Q: How can an antibody grip a sheet where greasy and aromatic side chains lie among charges of both signs? The target is a DUF4160 domain-containing protein from Halolamina.

Target sequence: MATKQSQSDSRVGEFSINTQLHGHADGPEHVHVEISPVDRQTHMAIVAAGVDGRYSFDFRYTNGTVDVQKAYAEGMREPIDELPNWMDCVRERVENEMGA

Starting Fv: VH: DVQLQESGPSLVKPSQTLSLTCSVTGDSITSGVWSWIRKFPGNRLEYMGYVDYEGNTYYNPSLKSRISITRDTSKNQYYLDLNSVTTEDTATYYCANRYQLYWGQGTLVTVSA VL: DIVLTQSPATLSVTPGNSVSLSCRASQSAVHFFHWYQQKSHESPRLLIKYALIRASGIPSRFSGSGSGTDFTLSINSVETEDFGMYFCQQEKDPPYTFGGGTKLEIK

Predicted structure:
Amino acid sequence: MATKQSQSDSRVGEFSINTQLHGHADGPEHVHVEISPVDRQTHMAIVAAGVDGRYSFDFRYTNGTVDVQKAYAEGMREPIDELPNWMDCVRERVENEMGA
Amino acid sequence: DVQLQESGPSLVKPSQTLSLTCSVTGDSITSGVWSWIRKFPGNRLEYMGYVDYEGNTYYNPSLKSRISITRDTSKNQYYLDLNSVTTEDTATYYCANRYQLYWGQGTLVTVSA
Amino acid sequence: DIVLTQSPATLSVTPGNSVSLSCRASQSAVHFFHWYQQKSHESPRLLIKYALIRASGIPSRFSGSGSGTDFTLSINSVETEDFGMYFCQQEKDPPYTFGGGTKLEIK
Repeated sequence: MATKQSQSDSRVGEFSINTQLHGHADGPEHVHVEISPVDRQTHMAIVAAGVDGRYSFDFRYTNGTVDVQKAYAEGMREPIDELPNWMDCVRERVENEMGA
Repeated sequence: DVQLQESGPSLVKPSQTLSLTCSVTGDSITSGVWSWIRKFPGNRLEYMGYVDYEGNTYYNPSLKSRISITRDTSKNQYYLDLNSVTTEDTATYYCANRYQLYWGQGTLVTVSA
Repeated sequence: DIVLTQSPATLSVTPGNSVSLSCRASQSAVHFFHWYQQKSHESPRLLIKYALIRASGIPSRFSGSGSGTDFTLSINSVETEDFGMYFCQQEKDPPYTFGGGTKLEIK
């Protein structure tokens, strides 16, 4: 039985952003983001924020919005309850990448 | 393009300090986090530690404070010192960028009388 | 410590067939998990980062799946250059650890 396996790989997005140019004066200047499907409904974003470390969040994309399901920071065992405020501009840019 | 190159002695006697240098070209070491990783005979890999862009370090507890990772930003190099080596420290030593996951070529260090 | 257990230890495959390599973590690594290929006398080559993202320059026949504790590397239509060792790594919690490896050999 042949199964279709790699169609989601072609939809990986990535971008870099300076959060200070998006209203977050104390935010990281060099953030690199990579987006990948996890399954049919869920995607992940890997957010490398330099000295502020790395984060990941799982999200669903519906009706043009990114709905964060769970989020993690590297080095912390449990899910984090809230993403840093500067992540707002990252989520907005992820919404734009998903709509393209 | 970023390149990492390990250098140092290939033979070290037991009880001495193993000292290695990683030379980085194509990027500044002040803009990244830089690791040392070693591979023992028999294909077991061990993450040894890192130095971050502020000069802060992480060391694997398995090395029992024998390890020191330092850097010289003017030379764009970072260093591994492993004190009081034994034959069990014989391994191939790699430098690597922690977040971008680039590895150097590796250098075999043999600890032998 | 998060212990990574790779299976099988050795996997023999005829070129053209597909295989899956397993790595299980004793505690959740979430997505902070990578796959490497290492051929004799070479440094490790990153294949898949963050469990799911193929590294630049890696052929599309390689793919990763899983999150949490069960991770799989899939190779569709194995080619002769794919022979070698495969290692998994977690970077979720220190101490950061590697699996013991799977040797992929041509049948």

A: It must cover nonpolar patches while giving buried polar groups partners. All structures and effects on binding here are computational predictions, plausible estimates rather than measured results. HC and LC mean the binder's heavy and light chains, and numbering is sequential along each chain.

Q: HC Y99 in CDR-H3 rests against target R54. What does HC Y99->N do?

A: Affinity is expected to stay about the same. The asparagine finds no steady contact, so the ring seems dispensable here, its loss perhaps offset by a new hydrogen bond from LC Y96 to target E74.

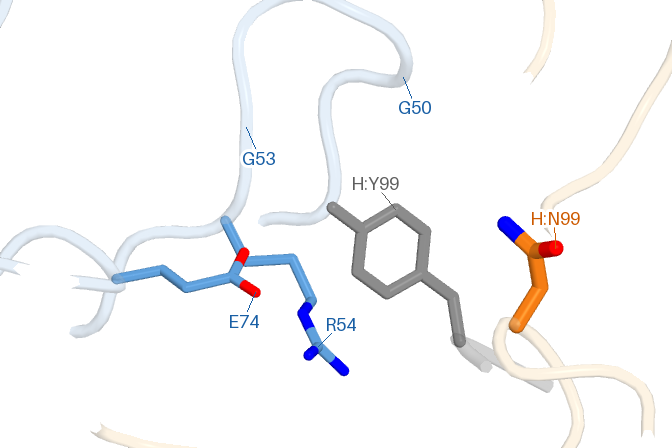
HC Y99->N near target R54 and E74, with the old side chain gray, the new one orange and the target blue. Throughout, dashed lines are the polar contacts of just the one model drawn; a bond that most other predictions lack is treated as absent in the text.

Q: In CDR-L1, LC H31 contacts target M44 and D58, and LC F32 target E74. In CDR-L3, LC K92 hydrogen-bonds to the target's G75 and M76 backbone. What about LC H31->N, F32->W and K92->N?

A: This mutant is expected to enhance affinity and becomes the current lead. In a shifted pose, LC N31 hydrogen-bonds to target S56 and meets Y72. LC W32 spreads over target R54, Y55 and Y72 through E74, while LC N92 adds a backbone bond at target G75. No substitution can take sole credit.

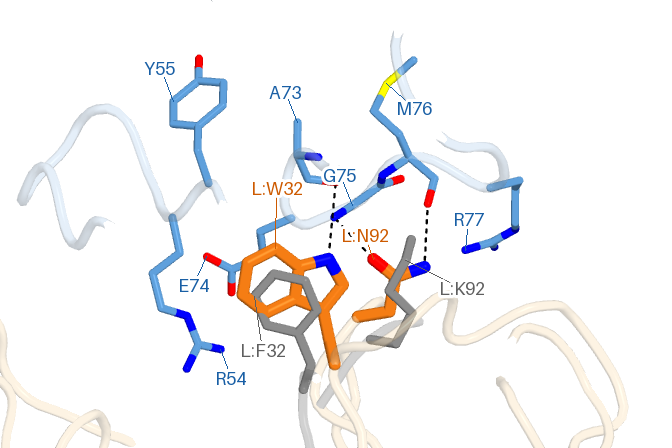
LC F32->W and K92->N beside target R54, Y55 and A73 through R77.

Q: HC R98 pairs with target E74 but lies near target R54. LC R54 grazes target S10, and LC N92 holds the target's G75 loop. How do HC R98->L, LC R54->L and LC N92->Y fare?

A: They are expected to reduce affinity sharply. LC Y92 still bonds to the loop, but the pose moves and both leucines make only glancing contact. Losing the salt bridge to target E74 may outweigh any relief from repulsion.

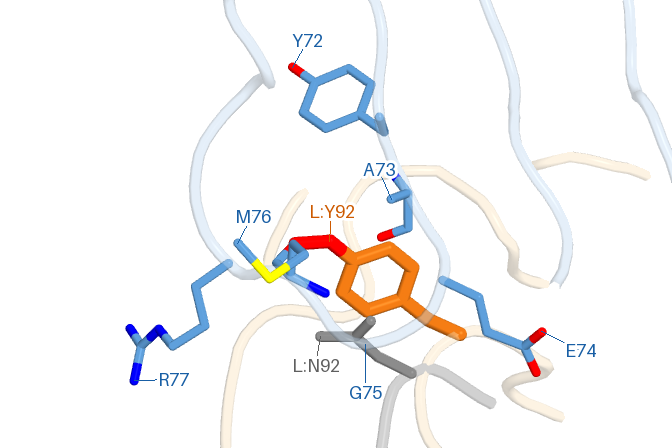
LC N92->Y beside target Y72 through R77.

Q: LC N31 hydrogen-bonds to target S56 and leans on Y72. And LC N31->S alone?

A: Serine is expected to reduce affinity. It only brushes those residues, probably because it is too short.

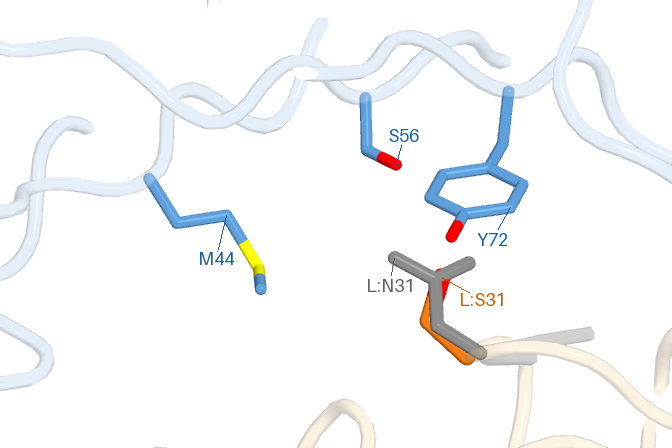
LC N31->S near target M44, S56 and Y72.

Q: HC Y53 touches target G50, LC L52 touches target V38, and LC E91 forms a salt bridge with target R54. What follows from HC Y53->H, LC L52->M and LC E91->G?

A: The three are expected to reduce affinity. Histidine and methionine keep the old contacts, leaving the lost bridge as the likeliest cause.

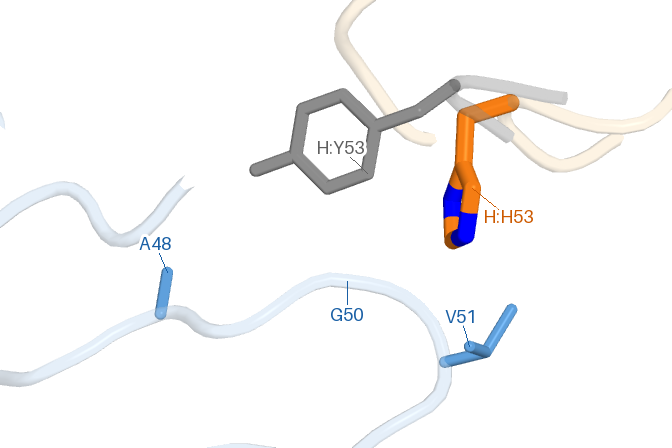
HC Y53->H near target A48, G50 and V51.

Q: In CDR-L2, LC I53 covers target S36 and M44, and LC S56 grazes target S8. What if LC I53->F and S56->D accompany LC E91->L, at the bridge to target R54?

A: A large reduction in affinity is expected. Phenylalanine also reaches target P37 and V38, but the pose shifts and CDR-L1 loses contacts with target Y72. Extra packing apparently cannot make up for that and the missing charge pair.

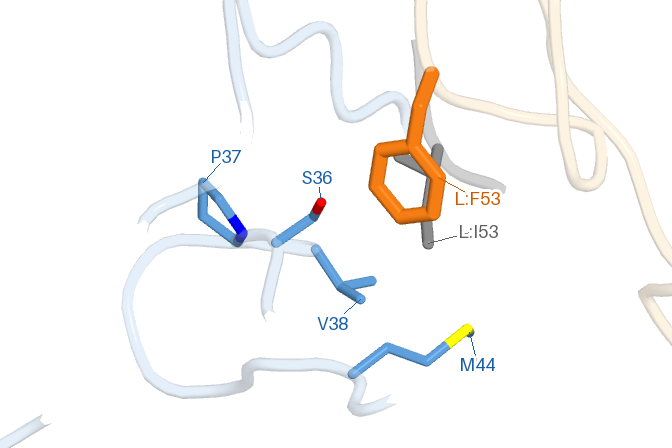
LC I53->F against target S36, P37, V38 and M44.

Q: LC V30 touches target Y72 and R77, LC W32 spans the patch around target Y55, and LC E91 pairs with target R54. How about LC V30->I, W32->F and E91->F?

A: This combination is expected to reduce affinity greatly. The first two keep most contacts, and LC F91 lies against target R54 without balancing its charge. As the pose moves, the HC R98 bridge and LC Y50's hydrogen bond also go, which may compound the loss.

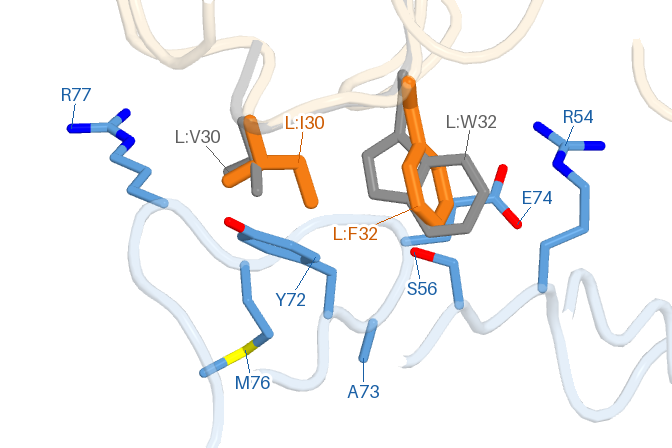
LC W32->F and V30->I near target R54, Y72, E74 and R77.

Q: What does LC E91->Y do by itself to that pairing with target R54?

A: It is expected to reduce affinity steeply. Tyrosine hardly meets the arginine. With nothing else substituted, this is the clearest sign that the carboxylate matters, though bulk may add to the cost.

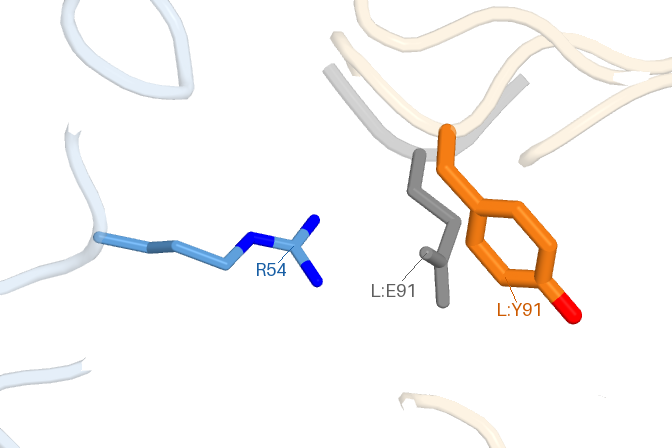
LC E91->Y beside target R54.

Q: HC Y53 touches target G50, LC N31 bonds to target S56, and LC Y50 covers target I46 while hydrogen-bonding to R54. What of HC Y53->Q, LC N31->D and LC Y50->N?

A: Affinity is expected to fall a long way. Glutamine moves to target H30 and aspartate keeps the old contacts, but LC N50 loses the bond to target R54. That loss, or placing an acid near target D58, could be responsible.

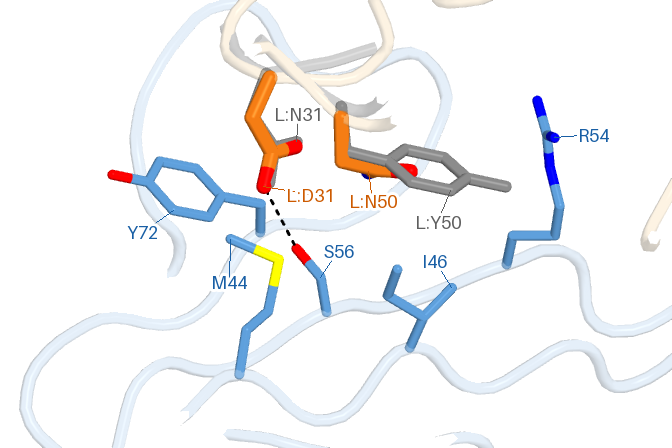
LC N31->D and Y50->N near target I46, R54, S56 and Y72.

Q: LC N31 meets target S56 and Y72, LC I53 meets target S36 and M44, and LC E91 meets target R54. What happens with LC N31->G, I53->Y and E91->R?

A: The mutant is expected to reduce affinity severely. No reliable pose emerges, so contacts cannot explain it, although an arginine facing target R54 would plausibly be repelled.

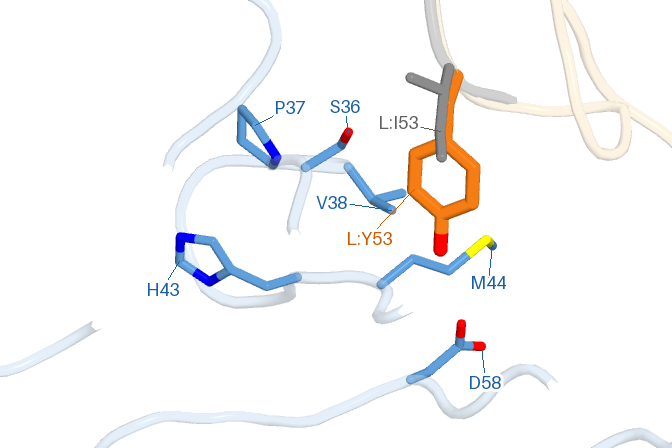
LC I53->Y, overlaid on the earlier design's pose, near target S36, V38 and M44.

Q: And LC N31->Y, E91->A and N92->T, replacing the partners of target S56, R54 and the G75 loop?

A: Reduced affinity is expected. In a shifted pose, tyrosine reaches target M44 and hydrogen-bonds to D58. Alanine has no lasting contact and threonine only skims the loop, so two lost anchors probably outweigh that gain.

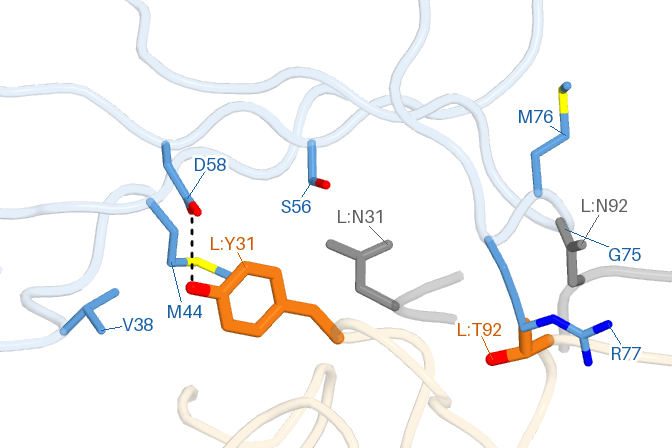
LC N31->Y and N92->T near target M44, D58, G75 and R77.

Q: HC Y53 rests on target G50, LC S28 bonds to target R77's backbone, and LC N31 to target S56. How do HC Y53->R, LC S28->I and LC N31->D compare?

A: They are expected to reduce affinity drastically, and the pose is too uncertain to show why. Both mutants with LC D31 fare badly, but neither isolates it.

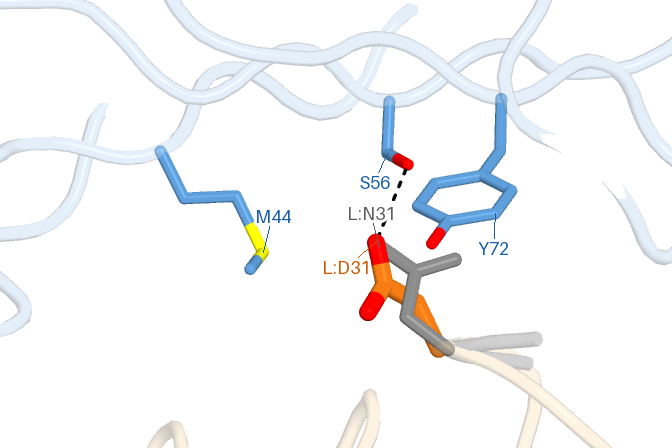
LC N31->D near target M44, S56 and Y72.

Q: HC Y99 touches target A48 and R54, while LC Q27 and S28 hydrogen-bond to target R77. What about HC Y99->F, LC Q27->R and LC S28->R?

A: The set is expected to reduce affinity. LC R28 gains a salt bridge with target E78, but LC R27 puts positive charge beside target R77. Phenylalanine loses target A48, and LC N92 loses bonds to the loop. Repulsion and a looser loop contact may both contribute.

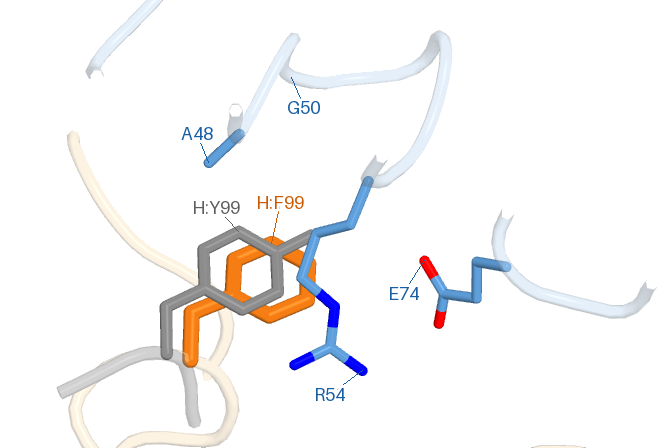
HC Y99->F near target A48, G50 and R54.

Q: LC W32 covers target R54, Y55 and Y72 through E74, and hydrogen-bonds to A73's backbone. What does LC W32->F do alone?

A: It is expected to enhance affinity, making this the current lead. Phenylalanine covers the same residues without the hydrogen bond, while LC V30 gains target E78 and LC Y50 packs against target R54. The smaller ring may let its neighbors settle better, suggesting that tryptophan did not drive the earlier gain.

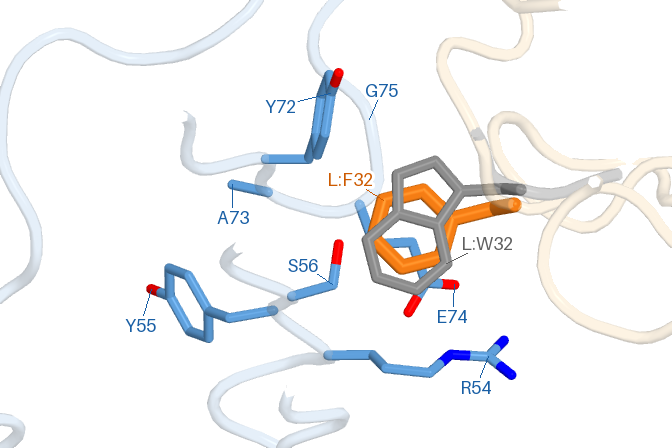
LC W32->F among target R54, Y55, Y72, A73 and E74.

Q: HC Q100 grazes target H32, HC L101 has no steady contact, and LC N31 meets target S56 and Y72. What comes of HC Q100->G, HC L101->G and LC N31->R?

A: Affinity is expected to remain much the same, so the lead stands. Arginine keeps both contacts, adds target M44 and forms a salt bridge with D58. The glycines might cancel a benefit by loosening CDR-H3, but the contacts do not settle this.

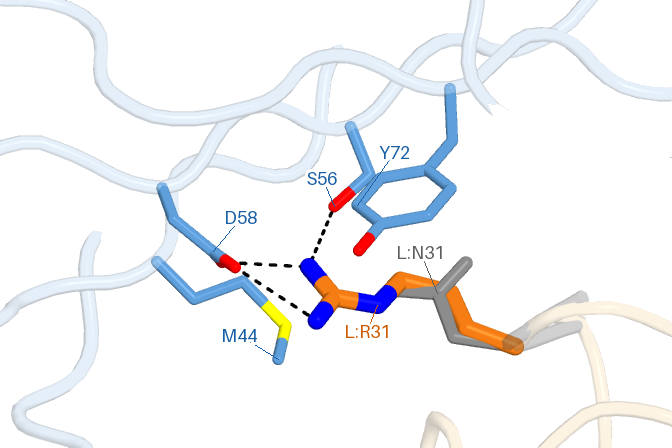
LC N31->R beside target M44, S56, D58 and Y72.

Q: HC Y53 packs against and hydrogen-bonds to target G50, LC N31 meets target S56 and Y72, and LC D93 now lacks a steady partner. How about HC Y53->L, LC N31->R and LC D93->S?

A: These are expected to enhance affinity and are carried forward. Leucine touches target H30 and G50, arginine again bridges to target D58, and serine brushes target G75. HC Y99 also bonds to target G50's backbone. Charge pairing and nonpolar packing may both help, but their shares are unresolved.

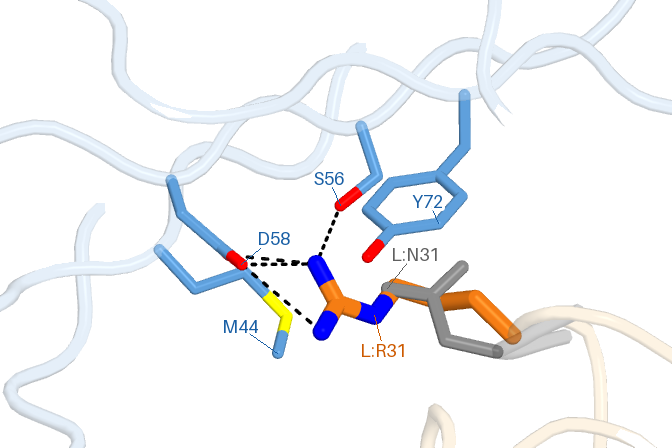
LC N31->R with target M44, S56, D58 and Y72.

Q: Which design comes out best overall?

A: That last mutant, with a confidently modelled interface and far higher predicted affinity than the start. Its net substitutions are HC Y53->L and LC H31->R, K92->N and D93->S.

Final Fv: VH: DVQLQESGPSLVKPSQTLSLTCSVTGDSITSGVWSWIRKFPGNRLEYMGYVDLEGNTYYNPSLKSRISITRDTSKNQYYLDLNSVTTEDTATYYCANRYQLYWGQGTLVTVSA VL: DIVLTQSPATLSVTPGNSVSLSCRASQSAVRFFHWYQQKSHESPRLLIKYALIRASGIPSRFSGSGSGTDFTLSINSVETEDFGMYFCQQENSPPYTFGGGTKLEIK

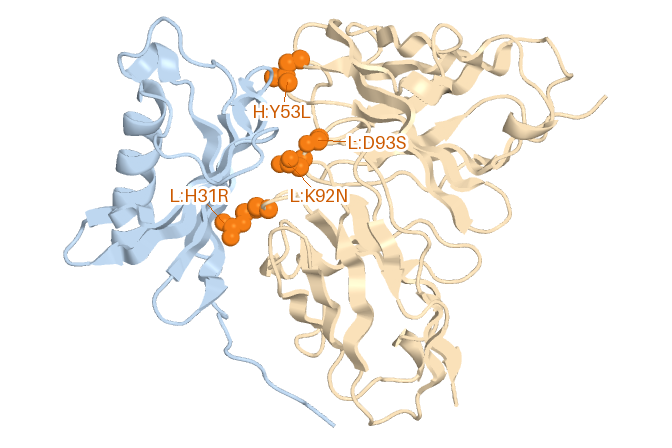
The final complex, with the target pale blue, the binder pale orange and side chains differing from the start as orange spheres.

Q: What does this target want from a binder?

A: The predictions most clearly favor glutamate at LC 91, facing target R54; every mutant replacing it fares worse. They prefer phenylalanine to tryptophan at LC 32. At LC 31 they favor a side chain long enough to reach target S56 and Y72, with arginine also reaching D58.

With less direct support, they favor keeping LC Y50 bonded to target R54, HC R98 paired with target E74, LC N92 against the target's G75 loop, and aliphatic residues at LC 52 and 53 over target M44. Leucine suits HC 53, while HC 99 looks tolerant.

They argue against serine at LC 31 and, more tentatively, an acid there or added positive charge beside target R77. Above all, they disfavor trading the salt bridge to target R54 for more packing.